Researcher: The target is the DNA repair protein RecO from Chloroflexota.

Target sequence: MKTFRSFRVEAVVLNHRDFGEADRLLTLYTRQRGKVRAIAKGVRKITSRRAGHLEPFTQVALQLAQGRDLFIITQAETIEPYLPLRDDLVRMGHAAYVVELVDRFTHEDEEAGAATLFHLLTATLSRLASRADPWPALRYFEIRLLDGVGFRPRLFECVRCEEPVRPEDQFFSFGEGGVVCARCGRGDPALQAASMEALKYLRHFQRSEYADAARARPTAGVRAEVERLIQGYLTYLLERTLNAPGFLRKIRGSLSGEEGEDVTGGSVTPP

Starting minibinder: MSQQELYQMFEGVQLFAENMMSDDDPDSQKAGKEFMEISKYHLEKKKNDEEVDEEKLEKDWKEVEEIYKKYKEKKRKKK

This is the structural model for those sequences.
């Protein structure tokens, strides 16, 4: 009766929350279909065993059935638990950051590029579970995530004059999504200063395979600068993406339909 | 860890804290609440561009690490 609506996915658990009295609602990033949400029924009755298999950062094989509004998990097998992530709070923090970024930058109705982003996600979790320095794993993930979700930074030509950039200190524009050359950026207080060395590492991470990128040994100062530029751009995009009218209206229309009407926002939303 | 790394860590801990608070295990709920309280304090100050107390930031991260260590020790003994 329901067999034609059942299918198998490989997924990473991004998060979960309680759903009803005995169930959990999982947010999953799947190789086949991108981000989906699914109910794990009765999981709280067998919590000690099943909770371990459906925790965040776990790679799982799932059988999903189409429910009325959500998928339902009918079978689950752990493919990779990434156990070392859980023995070290720093590794757990890195993994949580990575899965949060995947969740924030993806939408449930987008299957294009799912396999590529899934591979980036699982490779990154494996790198974070290893003994290697997490810094290149995190920076590579961030740059390649931006590429995969359509916000690839423009790093080789000025976004304003379109001329190839020179090997010198320049600027980065969050709003324009790329580098601004020294001439075009002169005197613009909205731009981020970007050293030649930081831009060199950003370009390297953008164009190289991980093995080559991971050999980079920037100084602590350059590391901090690269982090500030990438995180600033990510933050800018997250604020802009969340404020997109269609997305906000879809979420708010279901729960508090009056916010889309109130231009001033003095009603149910706090200041 | 750098200041930026610590904030990144607290952002990640906040997600983990939410999941722990949703768990039926009272020890998980308690640890999750402590993680949420500490991370929220620092992330709110960063969001508001408030002056950073680096000593407190580092101290509170060490506290979160210690809470997690004790939490894991309790879970191992229950097995």
């Amino acid at each position: 009766m329901k067999t034609f609506r059942s299918f198998r996915v490989e997924a990473v658990v991004l998060n979960h929350r309680d759903f009803g009295e005995a169930d959990r609602l999982l947010t999953l990033y799947t190789r086949q279909r991108g981000k989906v949400r699914a109910i794990a029924k009765g999981v709280r009755k067998i919590t000690s065993r099943r909770a371990g298999h459906l925790e965040p950062f776990t790679q799982v094989a799932l059988q999903l059935a189409q429910g009325r509004d959500l998928f339902i998990i009918t079978q689950a097998e752990t493919i990779e638990p990434y156990l070392p992530l859980r023995d070290d709070l720093v590794r757990m923090g890195h993994a949580a950051y990575v899965v949060e970024l995947v969740d924030r930058f993806t939408h449930e109705d987008e299957e294009a590029g799912a396999a590529t982003l899934f591979h980036l996600l699982t490779a990154t979790l494996s790198r974070l579970a290893s003994r290697a320095d997490p810094w290149p794993a995190l920076r590579y993930f961030e740059i390649r995530l931006l590429d995969g979700v359509g916000f690839r930074p423009r790093l080789f030509e000025c976004v304003r004059c379109e001329e190839p950039v020179r090997p010198e200190d320049q600027f980065f524009s969050f709003g324009e999504g790329g580098v601004v050359c020294a001439r075009c950026g002169r005197g613009d207080p909205a731009l981020q200063a970007a050293s030649m060395e930081a831009l060199k590492y950003l370009r390297h991470f953008q164009r190289s395979e991980y093995a080559d990128a991971a050999r980079a040994r920037p100084t602590a100062g350059v590391r901090a600068e690269v982090e500030r530029l990438i995180q600033g751009y990510l933050t800018y995009l997250l604020e802009r993406t969340l404020n997109a009218p269609g997305f906000l209206r879809k979420i708010r229309g279901s729960l508090s339909g009056e916010e889309g009407e109130d231009v001033t926002g003095g009603s149910v939303t706090p200041p | 860890m750098s200041q930026q790394e610590l904030y990144q860590m607290f952002e990640g801990v906040q997600l983990f804290a939410e999941n722990m608070m949703s768990d039926d295990d009272p020890d998980s709920q308690k640890a999750g609440k402590e993680f949420m309280e500490i991370s929220k304090y620092h992330l709110e100050k960063k969001k508001n561009d408030e002056e950073v107390d680096e000593e407190k930031l580092e101290k509170d991260w060490k506290e979160v690490e210690e809470i997690y260590k004790k939490y894991k020790e309790k879970k191992r003994k229950k097995k």

Modeller: All structures and binding outcomes here are computed, and none has been checked by experiment.

Researcher: What does M9I+D23S do? Binder M9, in helix 1, rests on target V90, G93 and H94, while loop residue D23 forms a salt bridge with target R24.

Modeller: Predicted binding is essentially unchanged, so the starting design remains the parent. I9 reaches only V90 and S23 has no stable partner, which suggests the lost contacts are dispensable here.

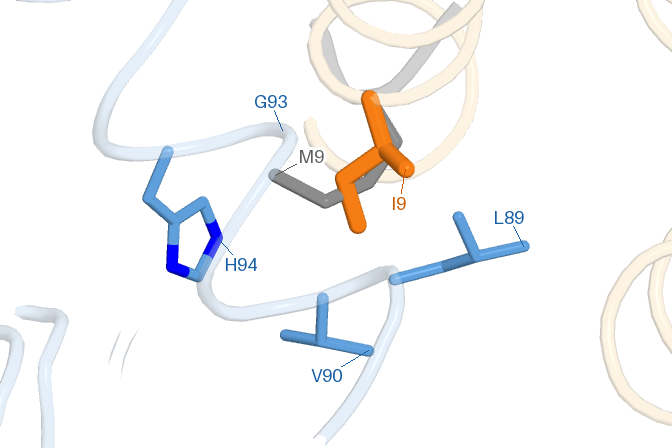
M9I near target V90, G93 and H94, with the old side chain gray, the new one orange and target residues blue. These views use one predicted model apiece and draw its polar contacts as dashes; some don't hold up in repeat predictions, and the text doesn't count them.

Researcher: And M9W+F16L+N19D? Further along helix 1 from M9, F16 contacts target M92, and N19 contacts target H16.

Modeller: Predicted binding is far weaker, with no reliable placement of the binder. Tryptophan may be too bulky against the target helix, but any of these changes could be responsible.

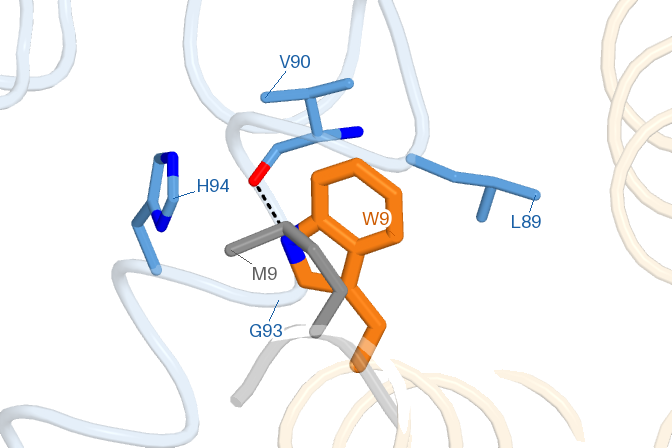
M9W beside target L89, V90, G93 and H94.

Researcher: In Q8R+L15I, binder Q8 starts out against target Y97, and L15 against target A96.

Modeller: Predicted affinity stays about level, and the parent stands. R8 keeps Y97 and hydrogen-bonds to target H94, while I15 adds target E100. The positive charge of nearby target R139 may offset those additions.

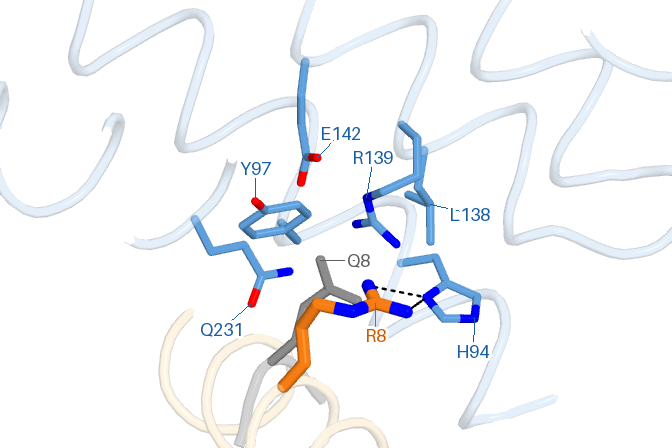
Q8R among target H94, Y97, R139 and E142.

Researcher: What about D24N+V64L? The binder's loop residue D24 pairs with target R44, and V64 in helix 3 touches target L89.

Modeller: That gives a large predicted gain and becomes the parent. N24 and L64 only graze those partners, so their own contacts don't explain it. Elsewhere, binder Q8 gains a hydrogen bond to target Q231 and binder F35 meets L89, so the binder may be seated better.

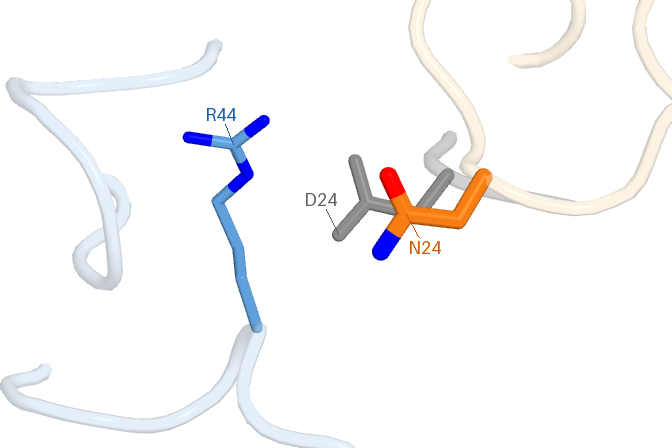
D24N next to target R44.

Researcher: Take Q8W+F16W. Binder Q8 now contacts target Y97 and Q231, and F16 lies against target F57, M92 and A96.

Modeller: Predicted binding is reduced. W8 keeps Y97 and reaches target L238 but gives up the Q231 hydrogen bond, and W16 loses A96. The larger rings may fit less well.

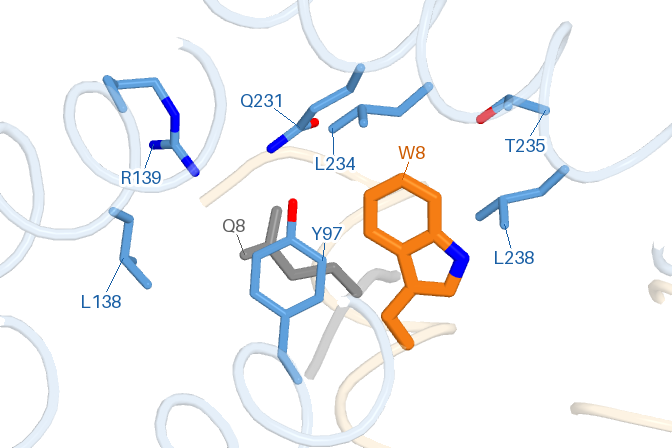
Q8W with target Y97, Q231 and L238.

Researcher: How does Q4N+F16E fare? Binder Q4 brushes target E227, R228 and Q231, and F16 occupies that same patch around target M92.

Modeller: It is predicted to impair binding severely. N4 only skims Q231. E16 forms a salt bridge with target R86 and keeps M92, but leaves F57 and A96. A charged group probably substitutes poorly for a ring on this greasy surface.

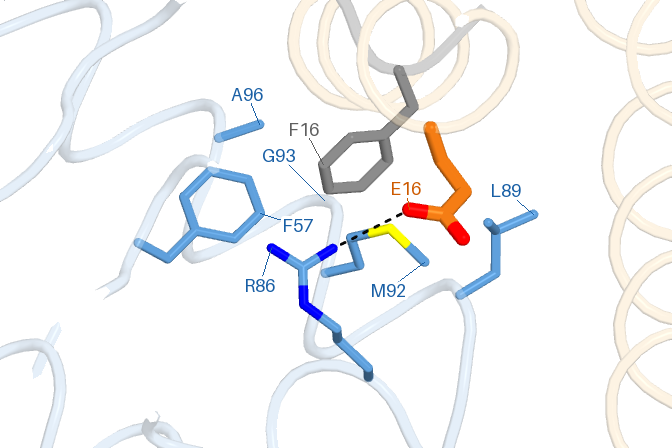
F16E with target F57, R86, M92 and A96.

Researcher: What about F16Y+Y68N? Besides F16, this changes Y68 in helix 3, which hydrogen-bonds to the backbone of target R86 and lies along D88, L89 and M92.

Modeller: Predicted affinity is much lower. Y16 retains only M92, and N68 only L89. Asparagine seems too short to replace tyrosine's reach, though the added hydroxyl at 16 may also cost something.

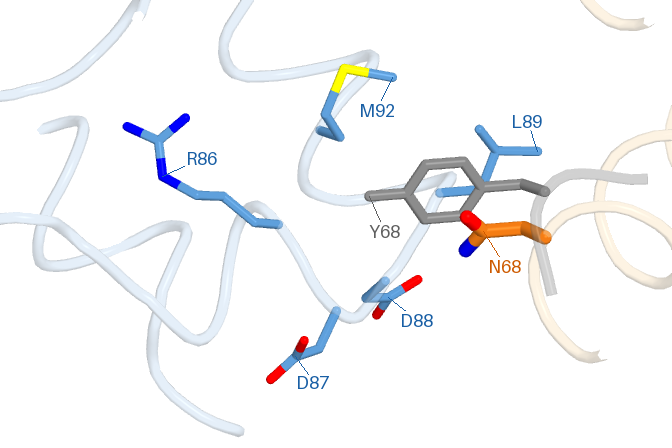
Y68N beside target R86, D88, L89 and M92.

Researcher: And W61L+Y68D? Binder W61 covers target L89 and V90, on the same helix as Y68 with its bond to target R86.

Modeller: The result is a large predicted loss, and the binder shifts. L61 holds no lasting contact, and D68 keeps only L89. Removing both rings likely strips much of the cover from that hydrophobic patch.

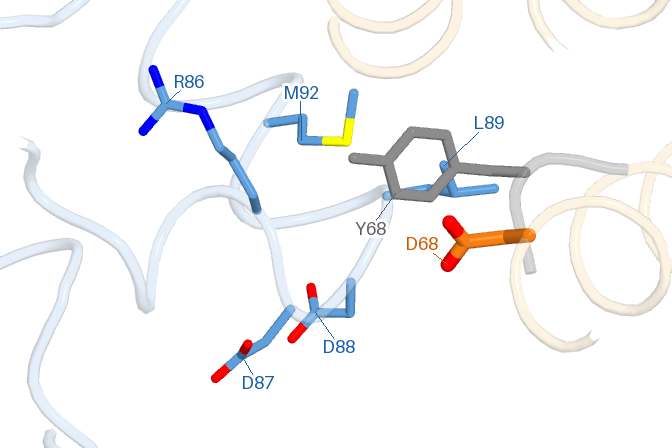
Y68D near target R86, D87, D88 and L89.

Researcher: Consider M9D+L64V. Binder M9 sits on target V90, G93 and H94, and L64 lightly touches target L89.

Modeller: Predicted binding is far weaker, and no dependable arrangement emerges. The starting design docks with valine at 64, so the likelier cause is placing aspartate's charge against a largely nonpolar site.

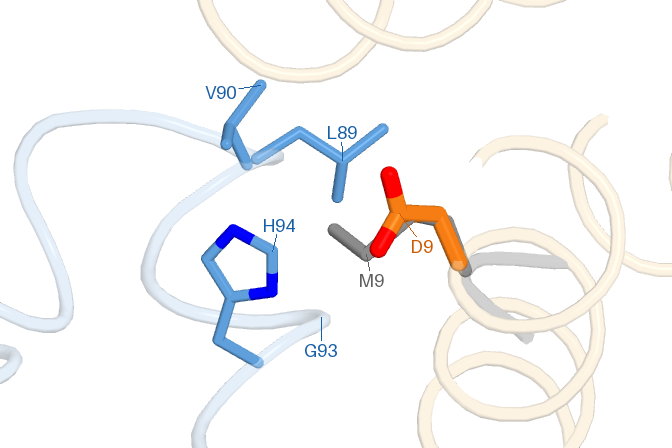
M9D, laid onto the parent's pose, near target V90, G93 and H94.

Researcher: What does L15Y+D23M do? Binder L15 touches target N15 and A96, while D23 has no stable partner in this parent.

Modeller: It is predicted to improve binding and is carried forward. Y15 lies against target L14, N15, V99 and E100 and hydrogen-bonds to N15 and D103. M23 just brushes the target, and binder Q8 gains bonds to target R139 and E142. Tyrosine plausibly suits this mixed surface by offering both a ring and a hydroxyl.

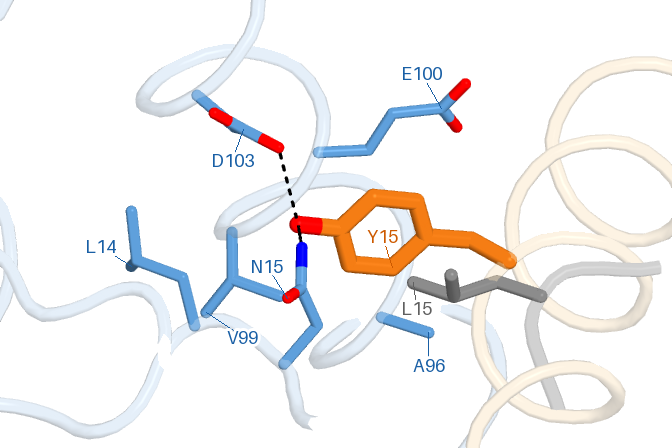
L15Y among target L14, N15, V99, E100 and D103.

Researcher: In E11Q+N19M, binder E11 starts close to target E100, also negative. Binder N19 contacts target N15, H16 and P56, with a hydrogen bond to the H16 backbone.

Modeller: Predicted binding is improved, making this the parent. Q11 rests on target Y97 and hydrogen-bonds to Q231, while M19 lies on H16 and P56 without the old bond. Binder M23 and N24 also engage target D18. Relief of charge repulsion may contribute, though neither change appears alone.

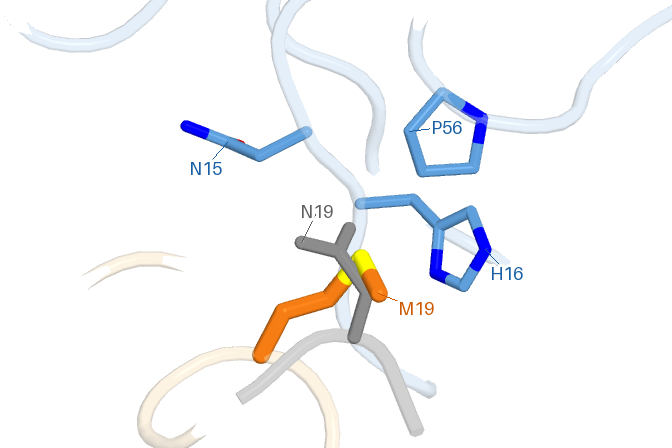
N19M beside target N15, H16 and P56.

Researcher: How about Y15K+F35I+K72D? Binder Y15 bonds to target N15 and D103, F35 in helix 2 touches target L89, and K72 in helix 3 bonds to the backbone of target R86 and D87.

Modeller: Predicted affinity is far lower, and the binder docks differently. K15 finds no steady partner, and I35 scarcely reaches L89. D72 bonds to the L89 backbone but sits by the like-charged target D88. Weakening several anchors together probably undoes the original fit.

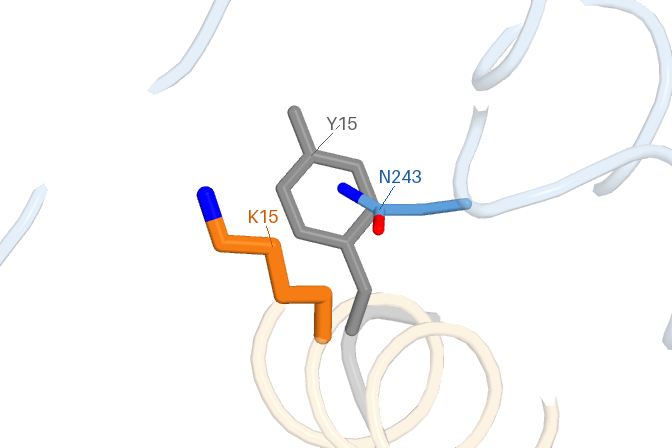
Y15K near target N243, with the old binder laid onto the new pose.

Researcher: And L6F+Q8L+M9L? Binder L6 has no regular target contact. Q8 rests on target Y97 and bonds to R139, E142 and Q231, and M9 now touches target V90 and H94.

Modeller: Predicted binding is stronger, so these changes join the parent. F6 still has no stable partner. L8 keeps Y97 without the hydrogen bonds, L9 covers V90, G93 and H94, and binder Q11 gains a bond to target E100. Snug nonpolar packing may outweigh the lost bonds, but the credit cannot be divided.

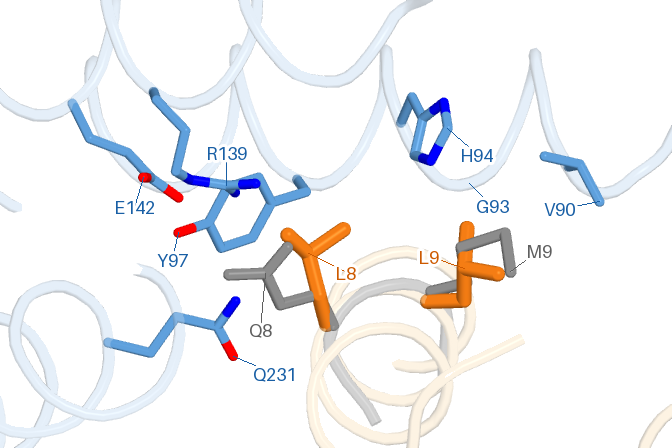
Q8L and M9L with target V90, G93, H94 and Y97.

Researcher: What happens with L8E+Y15R? Binder L8 sits on target Y97, and Y15 spans target N15, V99, E100 and D103.

Modeller: This is predicted to impair binding. E8 keeps Y97 and pairs with target R139, but lies near the negative E142. R15 forms a salt bridge with D103 yet loses target N15. The new ion pairs apparently fail to repay what leucine and tyrosine provide.

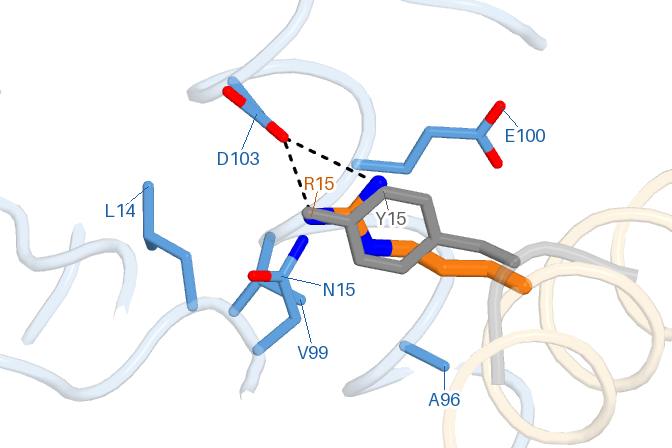
Y15R with target N15, V99, E100 and D103.

Researcher: Take F16G+L64F. Binder F16 lies on target F57 and M92, and L64 grazes target L89.

Modeller: Predicted binding is sharply reduced, with no trustworthy pose. Glycine removes the ring and can destabilize a helix, while phenylalanine at 64 may crowd its neighbours.

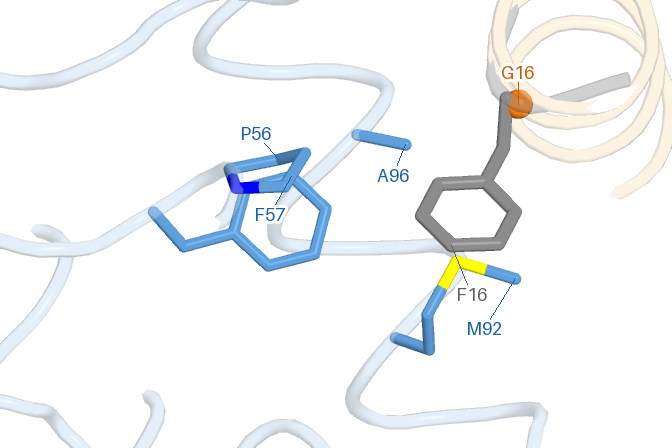
F16G, laid onto the parent's pose, near target F57, M92 and A96.

Researcher: Which design comes out best overall?

Modeller: The parent carrying L6F+Q8L+M9L+E11Q+L15Y+N19M+D23M+D24N+V64L. Its modelled interface is confident, and its predicted binding is far stronger than at the start.

Final sequence: MSQQEFYLLFQGVQYFAEMMMSMNDPDSQKAGKEFMEISKYHLEKKKNDEEVDEEKLEKDWKELEEIYKKYKEKKRKKK

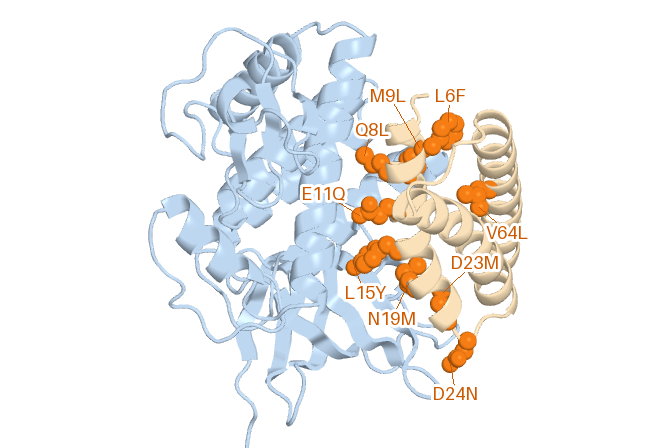
The final complex, with the target pale blue, the binder pale orange and side chains that differ from the start as orange spheres.

Researcher: What does this target want from a binder?

Modeller: The predictions favor hydrophobic cover along the target helix from L89 to Y97. On binder helix 1, that means leucine at 8 against Y97, leucine at 9 against V90, G93 and H94, and phenylalanine at 16 against F57 and M92. Every variant replacing F16 brings a predicted loss, though always alongside other changes. Binder F35, W61 and Y68 surround target L89, while Y68 and K72 hold the backbone around target R86.

At the more polar edge, they favor tyrosine at 15 reaching target N15 and D103, neutral glutamine at 11 beside target E100, and uncharged residues at 19, 23 and 24 along target H16 to G20. They argue against tryptophan at 8, 9 or 16, acidic residues at those positions, and shrinking the aromatic anchors. A new salt bridge alone is a poor guide, since variants that trade packing for one have weaker predicted binding.